Mutating a minibinder against the BRCT domain of DNA ligase 4

The starting design is a helical minibinder of 79 residues that rests its second and third helices against the BRCT domain of DNA ligase 4 from Coprinopsis cinerea. Every structure and binding outcome described here is computed, not measured.

Target sequence: DPDVIFKHLCFYLDSPANAQRHGMATRPKYEAAITKSFEEVEKLIKDNGGKIVDLDEPKLTHVVLDKRDDSRRVELMKRTSKPRRRHLVLSDYIEACIDEGTLLDEEGESF

Starting binder sequence: RLFKDMAEARYAIGRMTIGELKALMARLRGILEDLSAKLDATPDNDGLMAEYQGYFDQYYFYKLAYDRAKRELRRLEAQ

Structure prediction before any mutation:
Amino acid sequence: DPDVIFKHLCFYLDSPANAQRHGMATRPKYEAAITKSFEEVEKLIKDNGGKIVDLDEPKLTHVVLDKRDDSRRVELMKRTSKPRRRHLVLSDYIEACIDEGTLLDEEGESF
Amino acid sequence: RLFKDMAEARYAIGRMTIGELKALMARLRGILEDLSAKLDATPDNDGLMAEYQGYFDQYYFYKLAYDRAKRELRRLEAQ
């Protein structure tokens, strides 16, 4: 259904727990708030047709970071550039798509 | 018919109506669902995965174009 916002899209959420599991550094100051925020983002994605996947999933389409801890952006871009680049977005992008009821261009709403 | 690469798909998108985009996306969705089922059975099939990714790239560009057109239509109707 082309009107389901995130149909066929697969998202990795760069939560503190996921970053630690993949051996990446995290910023402890906002860790609890970011974790809670990603629980909400996960629900929003799933409710709108998307799937949550791990970083090594071949069907991965999007990598989601929280603006309060986005220091892993370059490392994540490098880890997800093959076989082709994935879209790196802030969690605000997910909310913006839902507010519009449509998938927004990542260039206009992300890094 | 479906396009054979991303350059051809990008060129064609500017000439399509919302209805044409929706119809093409529905065909691509069916293809992707079929390929996804086959990949679930043989997840290490690199050729099949490459085929899936090629159709997904077309689907994704059409989805963005379709959604942009819907937002534009909604905006014009609100005037």

Binder helix 2 runs past the target's P2, D3, H8 and K59. On helix 3, binder F56 lies against target H8, L9 and T61, while binder Y60 sits among target L9, H62, H87, L103 and E106. Further along, binder K63, L64, D67, R68 and R71 meet the target loop from T102 to D105. Each candidate adds binder mutations to the parent sequence, meaning the best design so far.

The first candidate, E33→Q + R68→K + R74→P, ranks far worse than the starting design. In the parent sequence, E33 touches target H8, and the two arginines form salt bridges with target D105 and E100. The candidate has no reliable placement on the target. Proline removes a charge and probably disturbs helix 3, though its effect cannot be separated from the two milder swaps.

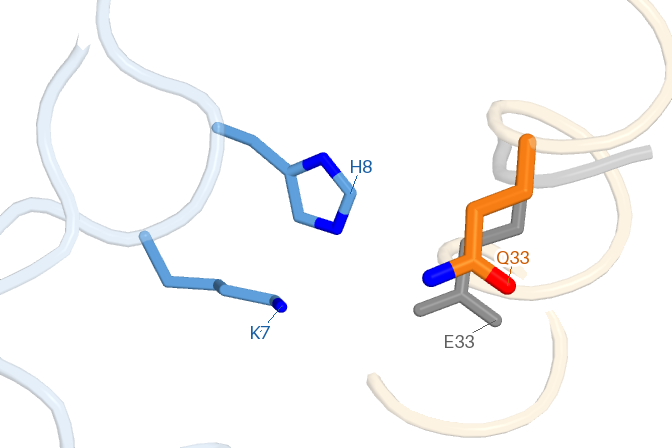
E33→Q near target K7 and H8, with the old side chain in gray, the new one in orange and target residues in blue. Each close-up shows one of several predicted models, with close polar atoms joined by dashes; the text follows the consensus of the predictions, so the two can differ.

Q53→I + Y60→R is predicted to weaken binding greatly. Binder Q53 normally leans on target R84, and binder Y60 fills a partly hydrophobic site while hydrogen bonding to target E106. No dependable complex emerges, plausibly because a flexible, charged arginine is a poor substitute for a ring between leucines and histidines.

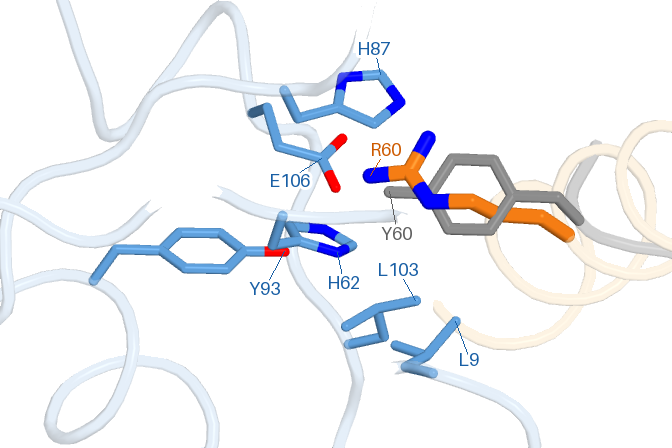
Y60→R laid onto the earlier design's pose, among target L9, H62, H87, L103 and E106.

With F56→S + D57→Q + K63→I, the design ranks far worse. The mutations remove the ring beside target L9, the charge paired with target R84, and the amine that hydrogen bonds to the backbone of target P2. Any of these losses could explain why the binder's position becomes uncertain.

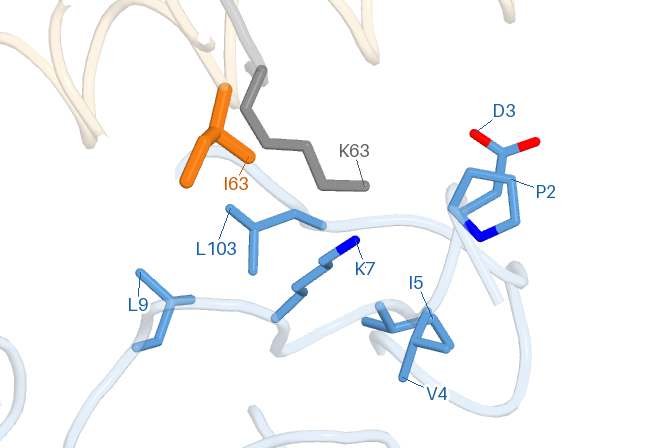
K63→I with target P2, V4, I5 and L103.

Predicted binding weakens sharply with L64→I + R71→L. Binder L64 normally rests on target L103, while binder R71 lies along target T102 and L104 and hydrogen bonds to T102 and the L103 backbone. Leucine's side chain cannot make those bonds, and isoleucine suits a helix less well than leucine, so both mutations may contribute to the lack of a convincing complex.

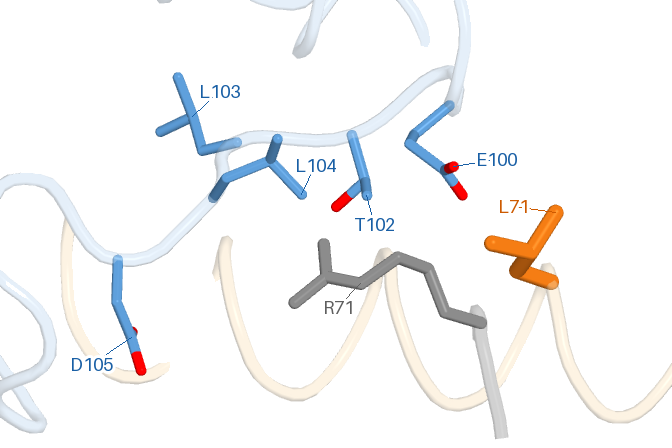
R71→L beside target E100 and the loop from T102 to D105.

D34→S + D40→E + D57→E ranks better. Binder position 34 has no lasting target contact before or after, and position 40 gives up a faint one with target K59. D57 had a salt bridge with target R84, which the longer E57 only grazes. Elsewhere, binder K63 gains contact with target I5, while target D3 loses its salt bridge to binder K22 and its packing with binder Y66. These contacts do not readily explain the gain. All three mutations are carried into the parent sequence.

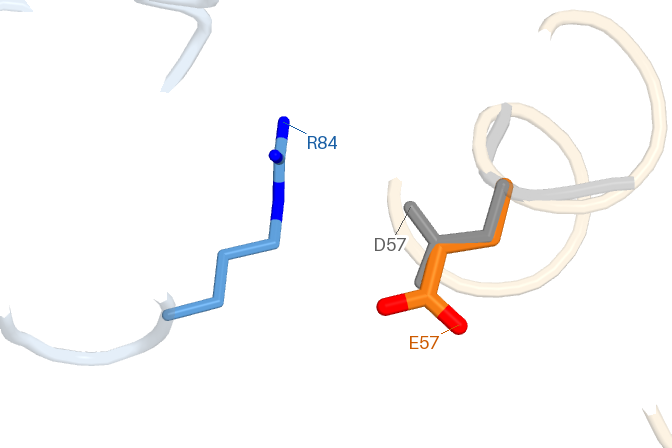
D57→E next to target R84.

Against this new parent sequence, D44→N + Q53→E + A65→V ranks far worse and yields no trustworthy bound structure. Of the three binder residues, only Q53 had steady contacts, hydrogen bonding to target R84 and the backbone of target P58. Glutamate cannot donate a hydrogen bond to a backbone carbonyl, and valine favors helices less than alanine, but the cause remains unresolved.

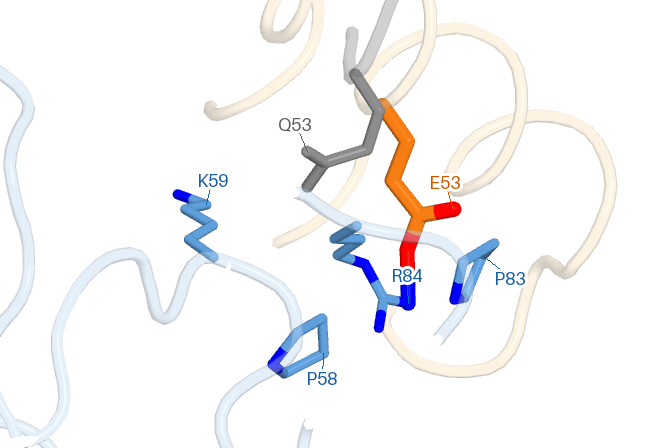
Q53→E with target P58, K59, P83 and R84.

E33→Y + Y60→D + K63→H is predicted to weaken binding severely, and the binder cannot be placed with confidence. Binder E33 only brushed target H8. Binder Y60, however, hydrogen bonded to target H62 and E106, and binder K63 to the backbone of target P2 and V4. Aspartate would leave the tyrosine's site underfilled and bring negative charge near target E106, while histidine probably lacks lysine's reach.

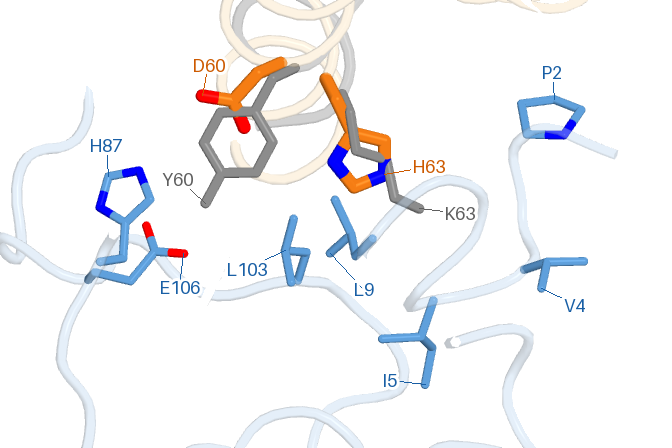
Y60→D + K63→H laid onto the earlier pose, with target P2, V4, L9, H87, L103 and E106.

The candidate L64→A + R74→F ranks far worse, with no well-defined docking. Alanine shortens the binder side chain that covered target L103, and phenylalanine cannot reproduce the hydrogen bond from binder R74 to the backbone of target E100. Either change might loosen this end of helix 3.

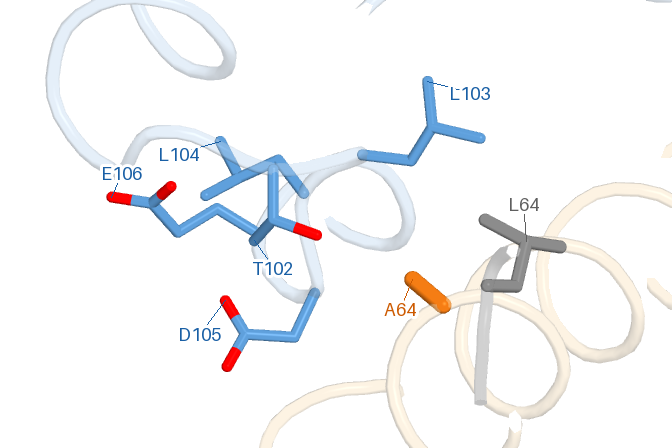
L64→A facing target residues T102 to E106.

For L64→D + A65→L + R68→P, the prediction is much weaker binding. Binder A65 had no steady contact, but L64 met target L103 and R68 paired with target D105. There is no reliable complex to inspect. A charge beside the target's leucine and a proline inside helix 3 are both likely liabilities.

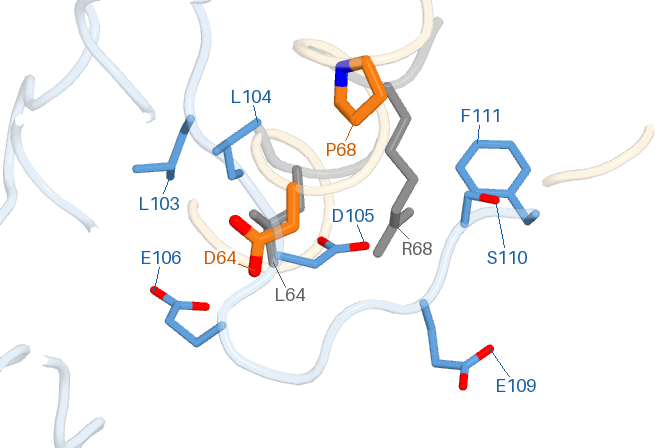
L64→D + R68→P laid onto the earlier pose, near target L103, L104, D105 and E106.

Y60→F + A65→Q ranks far worse and leaves the binding mode undetermined. Phenylalanine keeps the ring of binder Y60 but lacks the hydroxyl that bonded to target H62 and E106. Since binder A65 had no lasting contact, the missing hydroxyl is the likelier cause, although this pair does not isolate it.

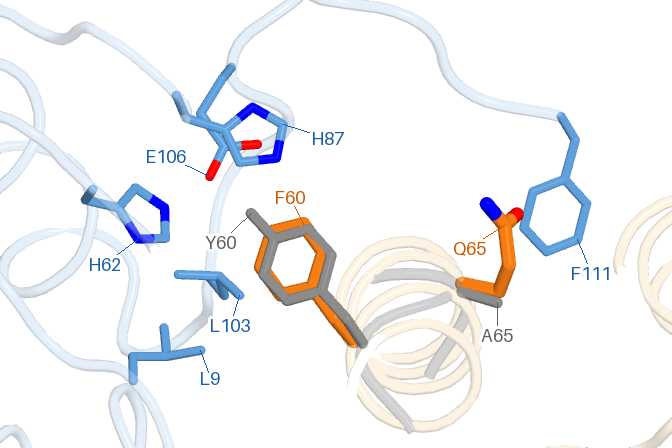
Y60→F + A65→Q laid onto the earlier pose, with target L9, H62, H87, E106 and F111.

K22→L + R68→S + R71→D is predicted to weaken binding substantially. In the parent sequence, K22 touches target P2, R68 pairs with target D105, and R71 hydrogen bonds to target T102 and L103. No credible placement survives. Removing three positive charges and adding a negative one probably suits this acidic surface poorly.

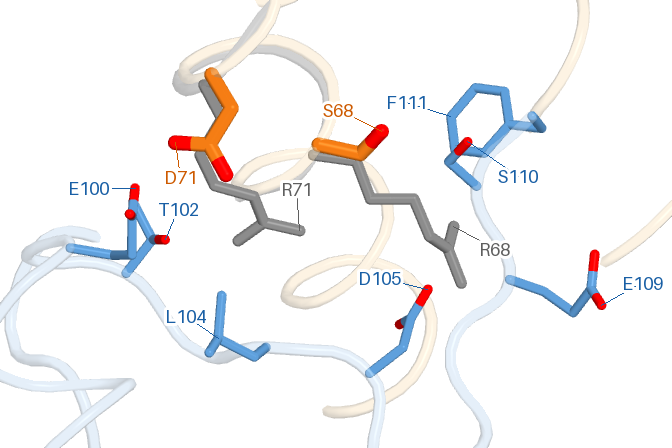
R71→D + R68→S laid onto the earlier pose, near target E100, T102, L104 and D105.

Y52→W + Q53→E ranks worse. The tryptophan lies against target K59 as the tyrosine did, and binder E33 settles against target H8. Binder E53 forms a salt bridge with target R84, replacing glutamine's hydrogen bonds to that arginine and to the backbone of target P58. The new charge pair may not repay what glutamine offered, though the tryptophan could also contribute.

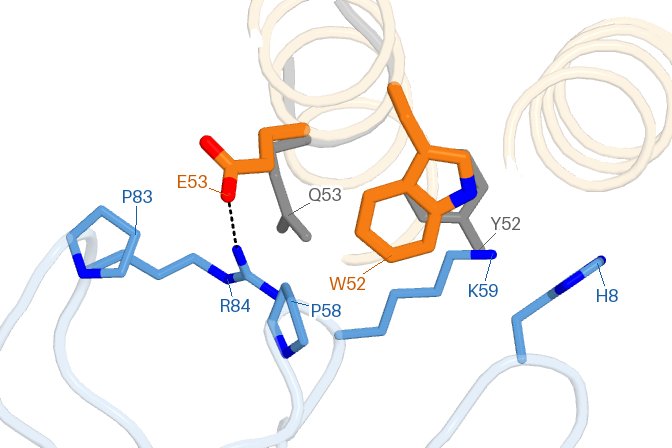
Q53→E + Y52→W with target H8, P58, K59 and R84.

A far worse ranking follows from K22→V + Y59→R + R74→L. The original binder residues touched target P2, target H8 and the backbone of target E100, respectively, and their replacements cannot be positioned reliably. Losing an aromatic partner for the histidine and a hydrogen bond at position 74 are both plausible causes.

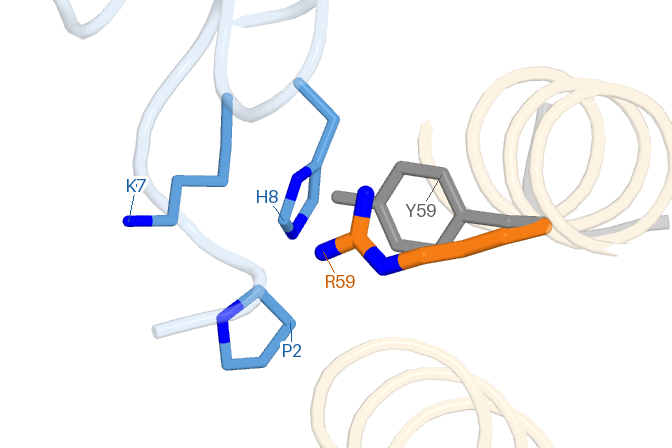
Y59→R laid onto the earlier pose, beside target P2, K7 and H8.

M6→Q + P43→K is predicted to strengthen binding greatly. Neither binder position had a steady contact before. Now Q6 just reaches target D105, and the backbone of K43 hydrogen bonds to target K59, although its charge lies near the like charge of target K51. Contacts shift along helix 2: binder R29 gains salt bridges with target D1 and D3, binder L32 moves from target H8 to P2, and binder K22 and M25 leave target P2. Replacing proline frees a backbone NH and may let the helix reseat, but neither mutation is tested alone. Both join the parent sequence.

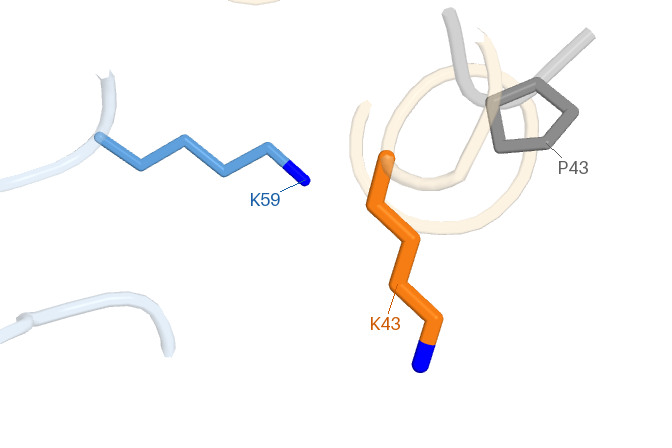
P43→K near target K59, with the old binder laid onto the new pose.

R10→I + E40→A + Y52→W ranks about level with the updated parent sequence. Binder position 10 loses salt bridges to target D105 and E107, position 40 leaves target H8, and position 52 stays on target K59. Binder Q53 also loses its bond to target P58, and binder F56 its contact with target H8. A new salt bridge from binder R71 to target D105 may compensate, or the lost contacts may matter little. The mutations are not kept.

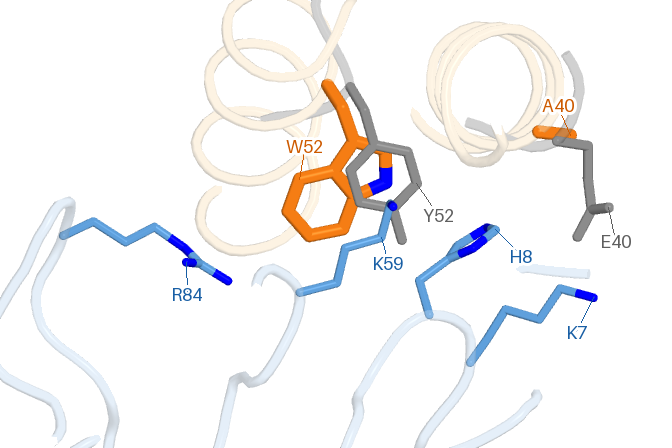
Y52→W + E40→A with target K7, H8, K59 and R84.

K63→W + D67→E is predicted to weaken binding by a wide margin. Tryptophan stays on target L103 but exchanges lysine's bonds to the backbone of target P2 and V4 for a backbone bond at I5. Binder E67 bonds to target T102, where aspartate bonded to the target L103 backbone. Binder R29 also loses its hold on target D1, P2 and D3, suggesting that the bulky ring may unsettle the start of the target chain.

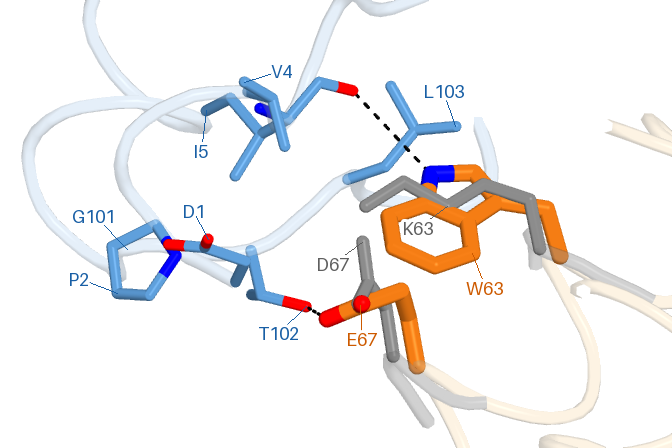
K63→W + D67→E with target P2, V4, I5, T102 and L103.

The candidate K63→N + L64→A + R68→P ranks far worse. Binder N63 only skims target P2 and L103, without lysine's backbone bonds. A64 no longer reaches target L103, and P68 loses the salt bridge to target D105. Binder Y60 gains a hydrogen bond to target H87 but stops packing against target H62 and L103. The combined loss of cover around L103 probably contributes, as may the proline's strain on the helix.

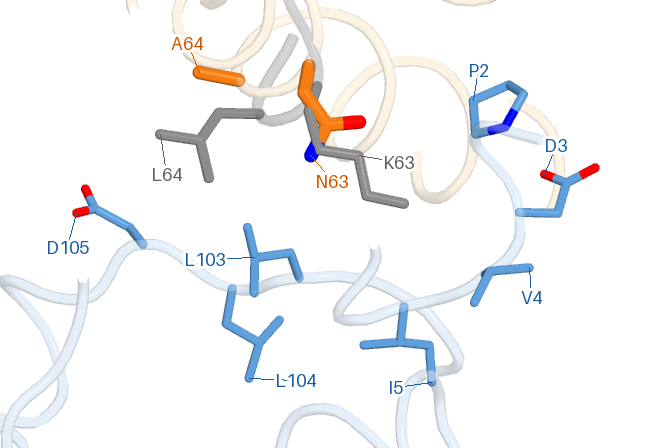
K63→N + L64→A near target P2, V4, I5 and L103.

Predicted binding is essentially unchanged by R10→W + R29→V + F56→M. Binder position 10 loses its salt bridges to target D105 and E107, and position 29 loses those to target D1 and D3 while still touching P2. Methionine keeps phenylalanine's contacts with target H8 and T61, though not L9. These salt bridges appear dispensable here, and the parent sequence stays as it is.

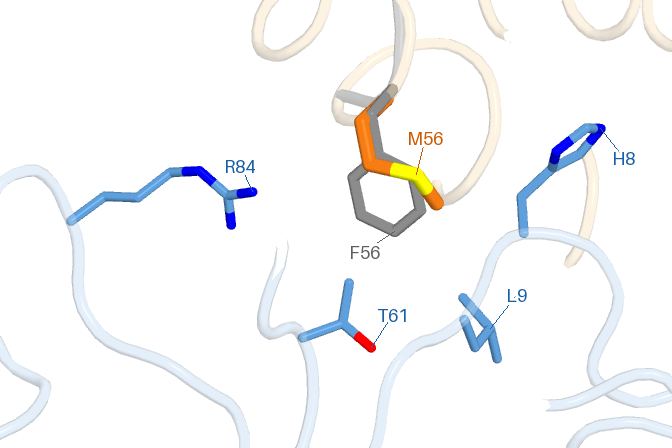
F56→M among target H8, L9, T61 and R84.

R27→I + D44→N + M49→E ranks about the same as the parent sequence. Binder position 27 remains without a steady contact, and position 44 loses a glancing one with target K59. At binder position 49, packing against target P58 and K59 becomes a salt bridge with K59, perhaps an even trade. These mutations are not carried forward.

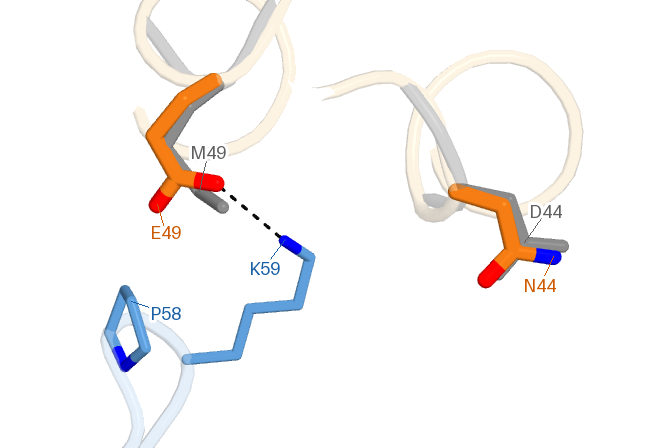
M49→E + D44→N beside target P58 and K59.

The best design overall carries M6→Q + D34→S + D40→E + P43→K + D57→E. It ranks far better than the starting design, and its interface is predicted with confidence.

Final binder sequence: RLFKDQAEARYAIGRMTIGELKALMARLRGILESLSAKLEATKDNDGLMAEYQGYFEQYYFYKLAYDRAKRELRRLEAQ

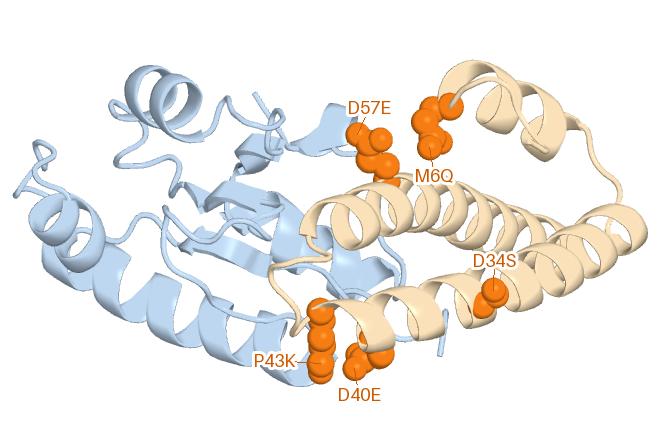
The final complex, with the target in pale blue, the binder in pale orange and side chains that differ from the start as orange spheres.

Against this target, the predictions favor a binder whose helix 3 combines hydrophobic packing with well-placed hydrogen bonds. Because every candidate combines mutations, the preferences at single positions are inferences. Binder position 60 favors tyrosine, with its ring between target L9 and L103 and its hydroxyl reaching target H62 and E106. Position 63 favors lysine, long and slender enough to bond to the backbone of target P2 and V4, and position 64 favors leucine against target L103. Binder D67, R68, R71 and R74 supply polar contacts along target E100 to D105, while binder Q53 and Y59 appear worth keeping for target R84 and H8, respectively.

The predictions allow more freedom elsewhere. The binder's salt bridges at positions 10 and 29 can go, and methionine at 56 or glutamate at 49 is tolerated in the combinations tried. The gains come from mutations outside the central contacts, the larger one including the replacement of proline 43 near target K59. What the predictions disfavor is proline in helix 3, a small or charged residue at 64, the loss of the ring or hydroxyl at 60, a shorter or bulkier residue at 63, and the removal of the arginines that face the target's E100 to D105.